# An antibody against the surface loops of asparagine synthetase B

The surface covered by this antibody Fv lay on asparagine synthetase B from Bacteroidota. It consisted almost entirely of loops, which presented aromatic rings and prolines among acidic and basic side chains.

Target sequence: MRAIIKSAAMVVAAMTISVNAFGQEAKKPASPAMTATGKIKDANITIAYSSPSVKERKVWGELVPYNKVWRAGANDATTFETSKDITVEGKKLPAGKYSFFLIPRESGTWTAVFNKEAKQWGSYDYKEASDAVRVEVKTKTLPAKQEALVYKINKNGFTIDWDKVSVPVEIK

Starting antibody: VH: QITLKESGPTLVKPTQTLTLTCTVSGFSLTWYPVNWIRQPPGKALEWLGVIRYDGSTKYNAAFMSRLTITKDNSKNQVVLTMNNMDPVDTATYYCARSTDGIYRFPLDYWGQGTLVTVSS VL: DIQMTQSPSSLSASVGDRVTITCKASQDIVKDLAWYQQKPGKAPKLLIYDTRDRDTGVPDRFSGSGYGTDFTFTISSLQPEDIATYFCQQYDEISFTFGQGTKLEIK

Predicted complex (target, then binder):
């Protein structure tokens, strides 16, 4: 591929396109797909998500509105899978695969949502009637900005860290 | 550079099936959804449907009984098939890319469109 | 589906004028509204997304504002090259829906 475009090339594009372009370079998405895996007691946990970056934007209240269901990632809904029944913030979640959402709040107490419809495009398909578990979680302020959103699984549950916010979700 | 280009027949007879191909360049169909939108003469744009990263689709309910969107990631092609065409389906048909979205997904790049006329 | 009511349907203005177009959604769409410019025979071009964010390369004279159901698009000083039809579009909920357009002409 020999597609060549600059300020001056805008004129050339009207005349050539292109170029010289025939096998193509494809750019990776801005929010790459990631997988976090871990074990909590005897349960195998798999979290599949897309990891957006802050990119000098205002995140909470702008990029991600408060009080609205958010896929806690980018692109397709984040999925959470557990091989065994678990307890999430004191509520039972049966073994299976779920979509995972957050509802950010200015108060710093957010809602974490596990929804039975595991495959969703962002939160476009979200229906509250399909929720398996909804819990309140208290956020923490990170000492340094987390540029790329990350899920981490530890022995007590998992965290979602992005920008200056950490969202710990307890699992037993 | 990101481009989308629609191609296919410009004239279709009533009851026939329309097939349009959107050829994309500068991005991967495994990373970005592609939408089909049409604009009847003198009327508002109508969203027809979308094919997503994993090949799954969503369709406008008004068209879903006649509409199929497929893709071939290796050929950079998205294909619209619309059955049982009628003169009211005369329109300019566009394909357009959804952004890499964090909350919602605006349409950032459009093809130039192709006019499809449905008449005897 | 969410109805997008755009006004006016057409308008004429002089070079240098301030132009304002409005778009009203039939339900809360938060900030999930885009504005497109469509010149005759061409594809729509994204100007504004997320209500007020300009796409790359869009001149500063184009701006947007609003939240919820009521949205405004402004050209601060109309230029000859701004002759076009302008559309709003909501993308808060599938199916995506568009305003009927505003045809802008220069006097």
């Amino acid at each position: 591929m020999r597609a060549i475009i600059k300020s001056a090339a805008m004129v050339v594009a009207a005349m050539t396109i292109s170029v010289n372009a025939f096998g193509q370079e494809a750019k990776k998405p801005a929010s790459p797909a990631m997988t976090a895996t871990g074990k909590i007691k005897d349960a195998n946990i798999t979290i599949a998500y897309s990891s957006p970056s802050v990119k000098e934007r205002k995140v909470w209240g702008e990029l991600v509105p408060y009080n609205k269901v958010w896929r806690a990632g980018a692109n397709d809904a984040t999925t959470f899978e557990t091989s065994k029944d678990i307890t999430v913030e004191g509520k039972k979640l049966p073994a299976g695969k779920y979509s995972f959402f957050l509802i950010p709040r200015e108060s710093g107490t957010w809602t974490a949502v596990f929804n039975k419809e595991a495959k969703q495009w962002g939160s476009y398909d979200y229906k509250e009637a399909s929720d398996a578990v909804r819990v309140e979680v208290k956020t923490k302020t990170l000492p340094a900005k987390q540029e790329a959103l990350v899920y981490k699984i530890n022995k007590n549950g998992f965290t979602i860290d992005w920008d200056k916010v950490s969202v710990p979700v307890e699992i037993k | 550079q990101i481009t989308l280009k629609e191609s296919g027949p410009t004239l279709v007879k009533p009851t026939q099936t329309l097939t349009l191909t959107c050829t994309v360049s500068g991005f991967s169909l495994t990373w970005y959804p592609v939408n089909w939108i049409r604009q009847p003469p003198g009327k508002a744009l109508e969203w027809l449907g979308v094919i997503r990263y994993d090949g799954s689709t969503k369709y406008n309910a008004a068209f879903m009984s006649r509409l199929t969107i497929t893709k071939d990631n290796s050929k950079n092609q998205v294909v619209l098939t619309m059955n049982n065409m009628d003169p009211v389906d005369t329109a300019t048909y566009y394909c357009a890319r959804s952004t890499d979205g964090i909350y919602r997904f605006p349409l950032d790049y459009w093809g130039q469109g192709t006019l499809v006329t449905v008449s005897s | 589906d969410i109805q997008m009511t755009q006004s006016p349907s057409s308008l004429s203005a002089s070079v240098g004028d301030r132009v304002t177009i409005t778009c009203k959604a039939s339900q809360d769409i938060v900030k999930d509204l885009a504005w497109y410019q469509q010149k005759p025979g061409k594809a729509p071009k994204l100007l504004i997304y997320d209500t007020r964010d300009r796409d790359t390369g869009v001149p500063d004279r184009f701006s947007g504002s609003g939240y919820g159901t009521d949205f405004t698009f402004t050209i601060s000083s109309l230029q000859p090259e701004d002759i076009a039809t302008y559309f709003c579009q909501q993308y808060d909920e599938i199916s995506f829906t568009f305003g009927q357009g505003t045809k802008l002409e220069i006097k």

Residues are numbered sequentially along each chain, without an antibody numbering scheme. All structures and binding changes were computed rather than measured, and each outcome reflects how a predictive model rated the variant's interface. Every variant was built on the current lead, the best design up to that point, and compared with it.

## Heavy-chain loops around target N75 and D76

The first variant, heavy-chain S98G+D100W in CDR-H3, was predicted to be very harmful. Heavy-chain S98 had only grazed target W121, but D100 had rested against target A30 and formed hydrogen bonds to target N75 and the backbone of A30 and S31. The mutated antibody could not be placed reliably on the target. A bulky tryptophan may have fitted poorly among these polar groups, and glycine may have loosened the loop, but the two effects could not be separated.

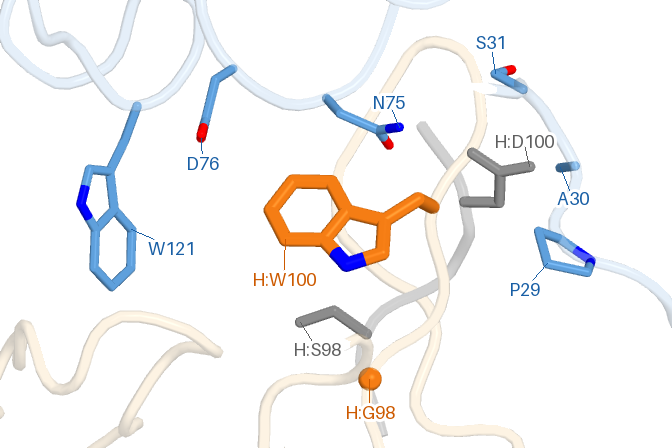
Heavy-chain S98G+D100W near target A30, S31, N75 and W121, with old side chains in gray, new ones in orange and target residues in blue. Each close-up shows one of several predicted models, with close polar atoms joined by dashes; the text counts only contacts that most of the models share.

Further along that loop, heavy-chain Y103F+R104G was also predicted to do severe harm. Heavy-chain Y103 had lain against target P65 and K68, with a backbone hydrogen bond to R71, while heavy-chain R104 had bonded to target S123 and leaned on Y124. No dependable complex emerged. Phenylalanine keeps the ring whereas glycine removes a whole side chain, which made R104G the likelier cause, although neither mutation was tested alone.

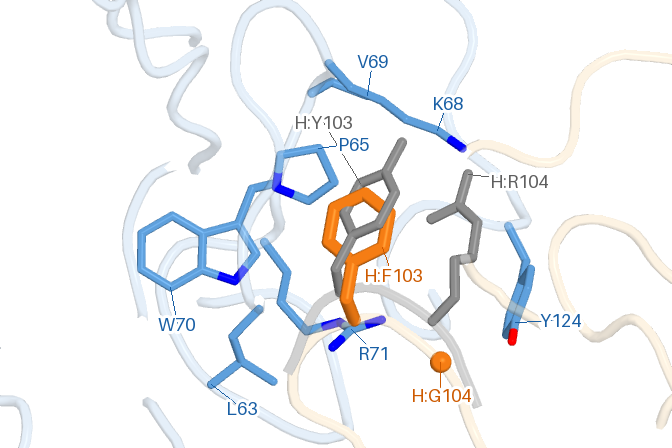
Heavy-chain Y103F+R104G with target P65, K68, R71 and Y124.

Heavy-chain Y53K, in CDR-H2, was predicted to be helpful. The tyrosine had packed against target N75 and D76 and formed a hydrogen bond to W121, and lysine exchanged these contacts for a salt bridge with D76. Because heavy-chain D54 had started out close to that same target aspartate, a positive charge may also have eased repulsion between the two acids. Heavy-chain D100 lost its packing against target A30 and its bonds to S31 and N75, yet the variant became the current lead.

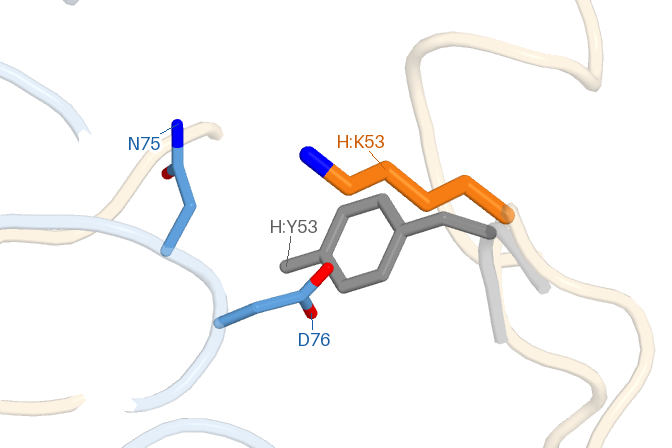
Heavy-chain Y53K beside target N75 and D76, with the old binder laid onto the new pose.

For heavy-chain Y32D, in CDR-H1, the predicted effect was harmful. The tyrosine had brushed target K27, K28 and P29, whereas aspartate found no lasting partner despite the nearby lysines. Heavy-chain D100 recovered its earlier contacts, but heavy-chain S98 stopped packing against target W121. The ring may have helped to shape its own loop, something a complementary charge could not replace.

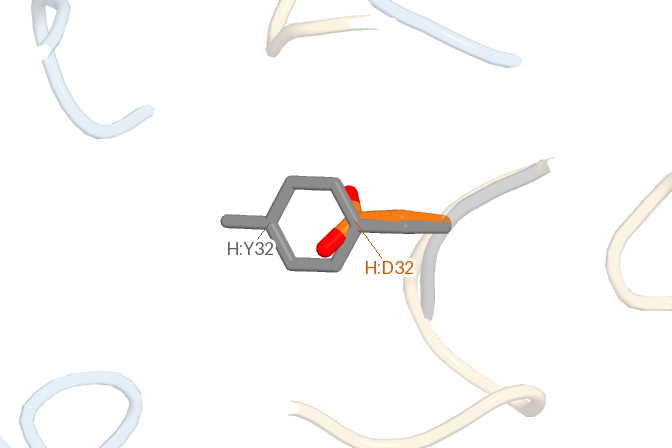
Heavy-chain Y32D, with no target residue close enough to be drawn.

## The loops around target W121, and CDR-L2

Light-chain F96A, in CDR-L3, was predicted to be highly harmful. The phenylalanine had contacted both target W121 and Y124, and with alanine the antibody's position became uncertain. A methyl group probably left a gap where three aromatic side chains had met.

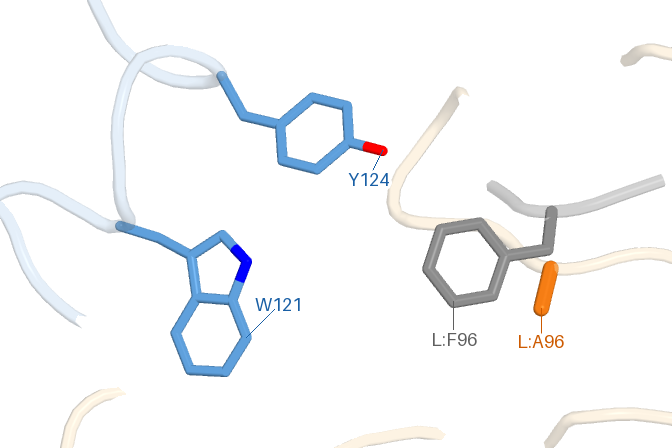
Light-chain F96A with target W121 and Y124.

A helpful effect was predicted for light-chain T51A, in CDR-L2. Neither threonine nor alanine made steady contact with the target, so the contacts did not explain the gain. The smaller side chain might have let the loop settle differently next to light-chain R52, the partner of target E62. The mutation joined heavy-chain Y53K in the current lead.

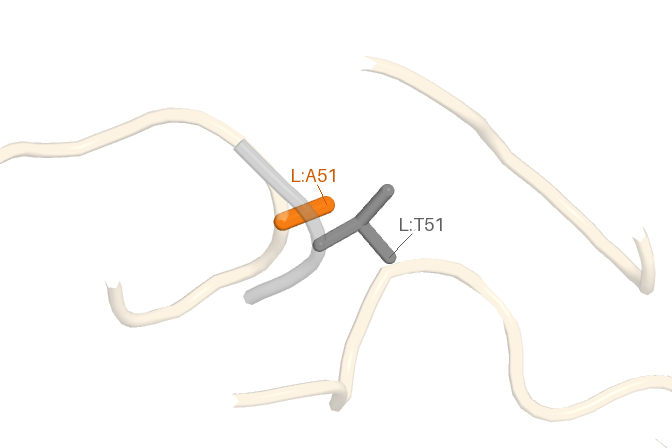
Light-chain T51A, with no target residue near enough to appear.

Heavy-chain P33Y, in CDR-H1, came out as very harmful in the prediction. Proline had sat against target W121, and the tyrosine variant had no trustworthy bound structure. Proline is compact and restrains the backbone, so tyrosine may have both crowded the tryptophan and altered the loop.

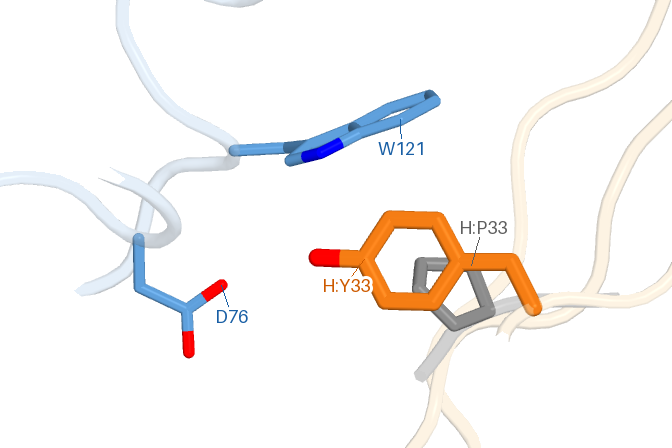
Heavy-chain P33Y with target D76 and W121.

## CDR-H3 and its flanking loops

Heavy-chain G101S + light-chain D55E was predicted to be strongly harmful. In CDR-H3, serine kept the backbone hydrogen bonds that glycine had made to target R71 and N75. In CDR-L2, neither acid at position 55 engaged the target steadily. Heavy-chain S98 lost its packing against target W121, but these modest changes did little to explain so large a setback or to assign it to either mutation.

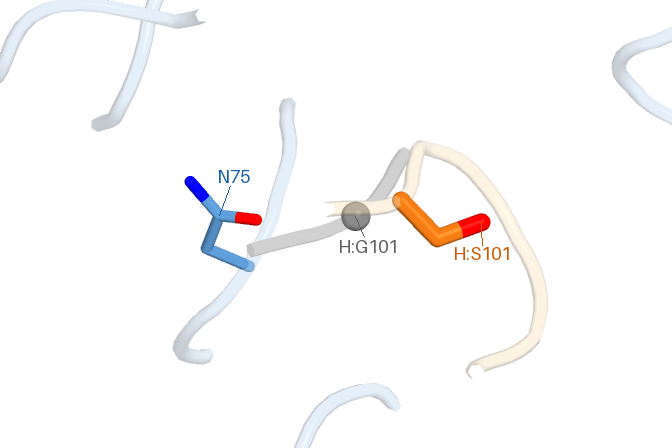
Heavy-chain G101S beside target N75.

Heavy-chain G101S + light-chain D32S was predicted to be helpful. This time the heavy-chain serine gave up the backbone bonds to target R71 and N75 and only skimmed L63. Its neighbour, heavy-chain D100, gained a salt bridge with target R71 and a hydrogen bond to the N75 backbone, and heavy-chain F105 also came to rest against R71. Light-chain position 32, in CDR-L1, had no steady target contact before or after, while light-chain K31 lost its packing against target E62.

Removing a light-chain acid may have helped CDR-H3 rearrange around the target arginine. G101S had now appeared with opposite outcomes, which suggested that its partner mutation mattered, but neither change could take sole credit. Both were carried into the current lead.

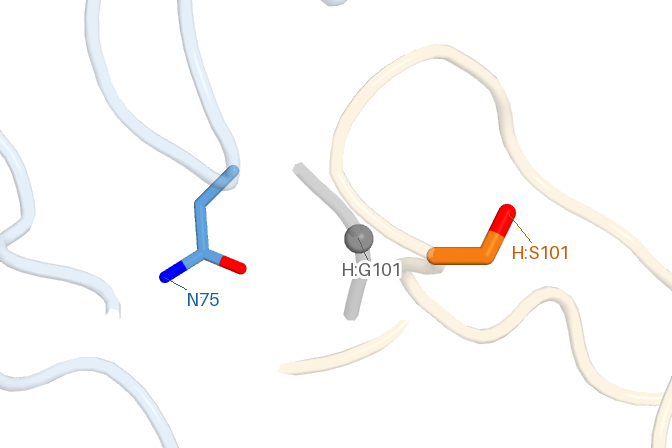
Heavy-chain G101S and target N75 in the variant that also carried light-chain D32S.

The prediction for heavy-chain W31D+Y103F was very harmful. In CDR-H1, tryptophan had covered target K27, K28 and P29, and aspartate held none of them. In CDR-H3, phenylalanine retained the packing against target P65 and K68 and the backbone bond to R71. The antibody shifted, and light-chain D28 lost its salt bridge with target K68. Loss of the broad tryptophan surface, well suited to proline and the hydrocarbon stems of lysines, was a plausible cause, though the missing tyrosine hydroxyl could also have contributed.

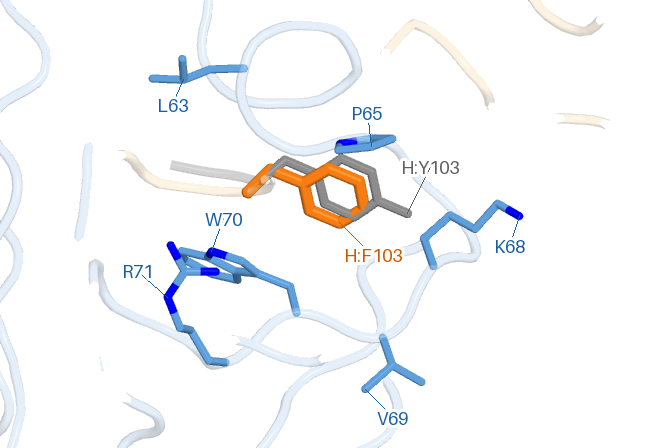
Heavy-chain Y103F among target L63, P65, K68, W70 and R71.

Heavy-chain Y32F+D100P was predicted to be severely harmful. Heavy-chain Y32 had made only glancing contact with target P29, whereas D100 had held target R71 and the N75 backbone. The variant yielded no reliable binding arrangement. Proline cannot form that salt bridge and may have bent CDR-H3, making it the more likely culprit in a pair that was not separated.

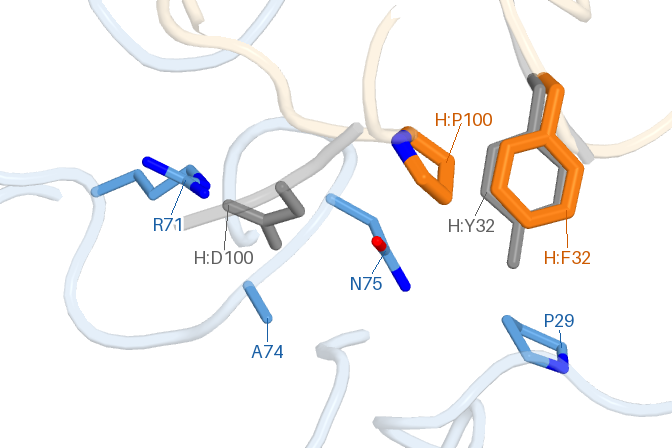
Heavy-chain Y32F+D100P laid onto the earlier design's pose, near target P29, R71, A74 and N75.

## Light-chain contacts and the CDR-H1 edge

In CDR-L3, light-chain Y91L was predicted to be very harmful. Its backbone hydrogen bond to target Y124 survived, but the heavy chain changed its grip. Heavy-chain D100 left target R71 and the N75 backbone, bonding instead to the N75 side chain and the backbone of A30 and S31, and heavy-chain S98 no longer packed against target W121. The tyrosine ring may therefore have supported CDR-H3 from within the antibody.

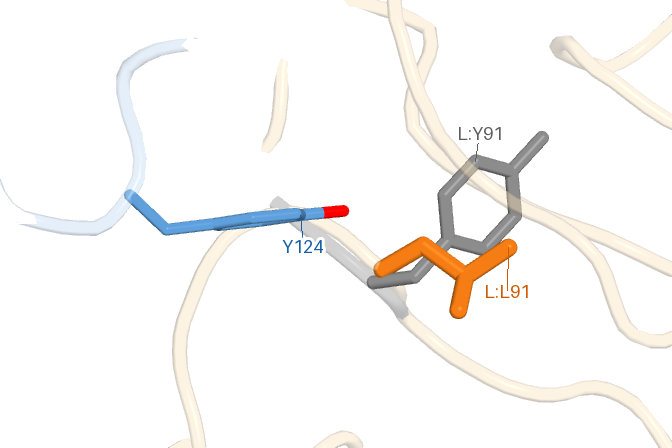
Light-chain Y91L beside target Y124.

Light-chain R52K, in CDR-L2, had a strongly harmful predicted effect. Lysine preserved the salt bridge with target E62, light-chain K31 regained packing against that glutamate, and heavy-chain S101 gained a backbone bond to target N75. However, heavy-chain D100 again lost target R71 and the N75 backbone. Charge alone seemed insufficient here, and arginine's reach and flat end group may have helped position the surrounding loops.

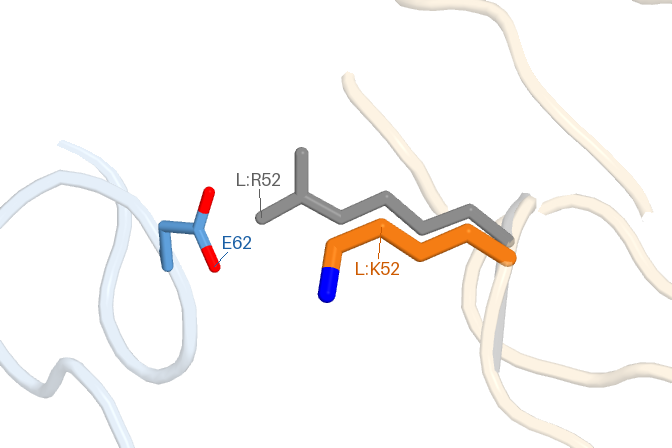
Light-chain R52K beside target E62.

Heavy-chain S28I, in CDR-H1, was predicted to do considerable harm. Serine had made no lasting target contact, while isoleucine lightly touched target S18 and A26, and heavy-chain W31 picked up target T16. These additions did not explain the result, although a hydrophobic group may have been ill suited to this edge of the interface.

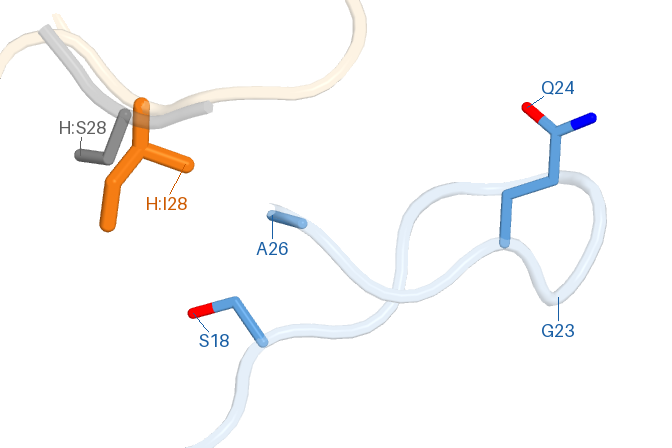
Heavy-chain S28I with target S18, G23, Q24 and A26.

## Nonpolar contacts of CDR-H3 and CDR-L3

With heavy-chain F105P, the predicted effect was severely harmful. This CDR-H3 phenylalanine had contacted target R71, N75, W121, G122 and Y124, with a backbone hydrogen bond to Y124 as well. The proline variant could not be positioned with confidence. It probably lost the bridge between two target loops, and proline's constrained backbone may have added to the damage.

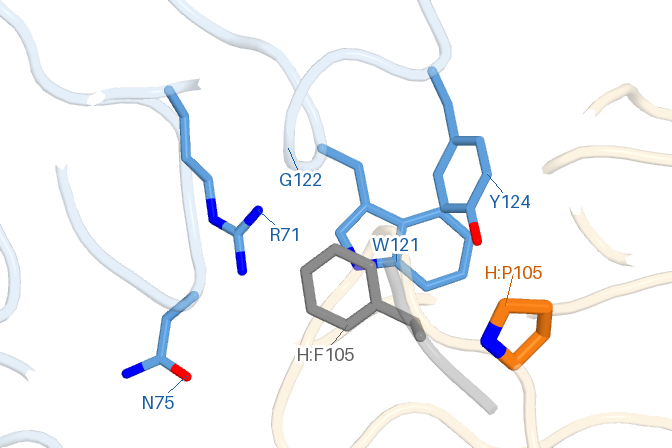
Heavy-chain F105P laid onto the earlier design's pose, with target R71, N75, W121, G122 and Y124.

Heavy-chain I102Y, also in CDR-H3, was predicted to be very harmful. Isoleucine had nestled among target P52, L63, W70 and W162. Tyrosine kept P52, L63 and the backbone bonds to target W70 and R71, and added packing and a hydrogen bond with target R57, but it no longer packed against either tryptophan. Heavy-chain D100 traded target R71 and the N75 backbone for other hydrogen bonds, and heavy-chain S98 lost its packing on target W121. The pocket apparently suited a compact, branched side chain better than a long ring with a polar tip.

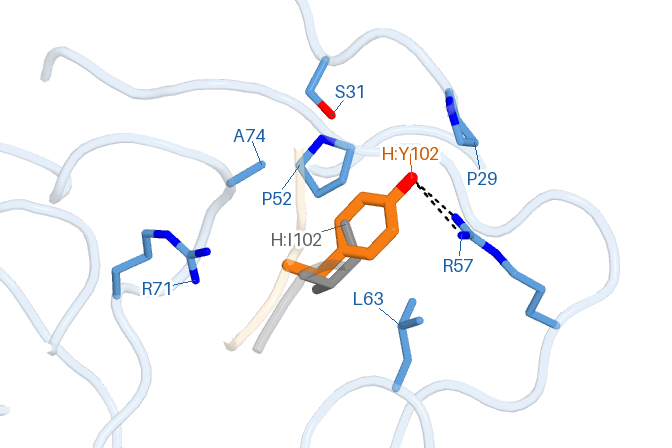
Heavy-chain I102Y with target P52, R57, L63 and R71.

Light-chain I94T, in CDR-L3, was predicted to be highly harmful. Isoleucine had pressed against target W121 and Y124, which the smaller, more polar threonine scarcely reached. Heavy-chain S98 also lost its packing against W121, and heavy-chain D100 released target R71 and the N75 backbone. New hydrogen bonds from heavy-chain D100 and S101 apparently could not make up for these losses.

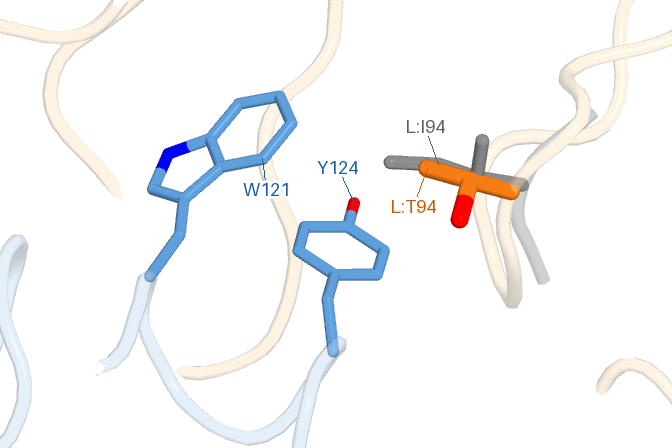
Light-chain I94T with target W121 and Y124.

## The whole interface

The best design carried heavy-chain Y53K+G101S and light-chain D32S+T51A. Together these mutations were predicted to be very helpful relative to the starting antibody, and the interface was modelled with confidence.

Final antibody: VH: QITLKESGPTLVKPTQTLTLTCTVSGFSLTWYPVNWIRQPPGKALEWLGVIRKDGSTKYNAAFMSRLTITKDNSKNQVVLTMNNMDPVDTATYYCARSTDSIYRFPLDYWGQGTLVTVSS VL: DIQMTQSPSSLSASVGDRVTITCKASQDIVKSLAWYQQKPGKAPKLLIYDARDRDTGVPDRFSGSGYGTDFTFTISSLQPEDIATYFCQQYDEISFTFGQGTKLEIK

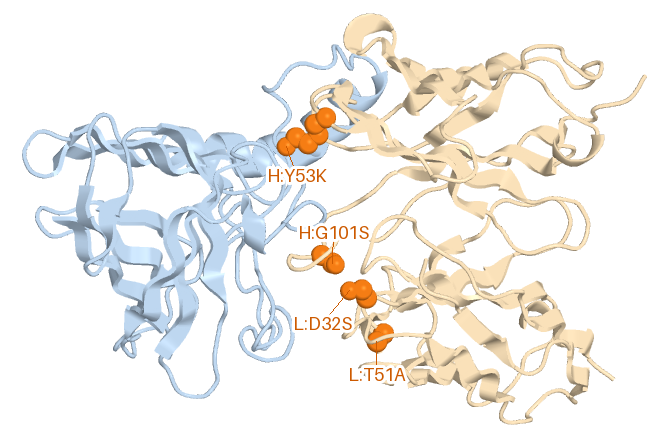
The final complex, with the target in pale blue, the antibody in pale orange and side chains that differ from the start as orange spheres.

The predictions favored close nonpolar packing around target W121 and Y124, supplied by a compact proline at heavy-chain 33, aromatic rings at heavy-chain 105 and light-chain 96, and isoleucine at light-chain 94. They also favored a branched aliphatic residue at heavy-chain 102 against target W70 and W162, and probably a broad ring at heavy-chain 31 over target K27 to P29.

Around this core, the preferred charges were heavy-chain K53 opposite target D76, heavy-chain D100 opposite target R71, and arginine rather than lysine at light-chain 52 opposite target E62. Heavy-chain R52 and K58 paired with target D125, and light-chain D28 with target K68, though these positions were never varied. Behind the direct contacts, the predictions preferred alanine at light-chain 51, tyrosines at heavy-chain 32 and light-chain 91, and serines at heavy-chain 101 and light-chain 32 as a pair.

The changes to avoid, by these predictions, were shrinking the nonpolar contacts, putting tyrosine into the compact sites, introducing proline into CDR-H3 and placing isoleucine at heavy-chain 28. Even a mutation that kept its own contacts could be disfavored when CDR-H3 lost its salt bridge with target R71.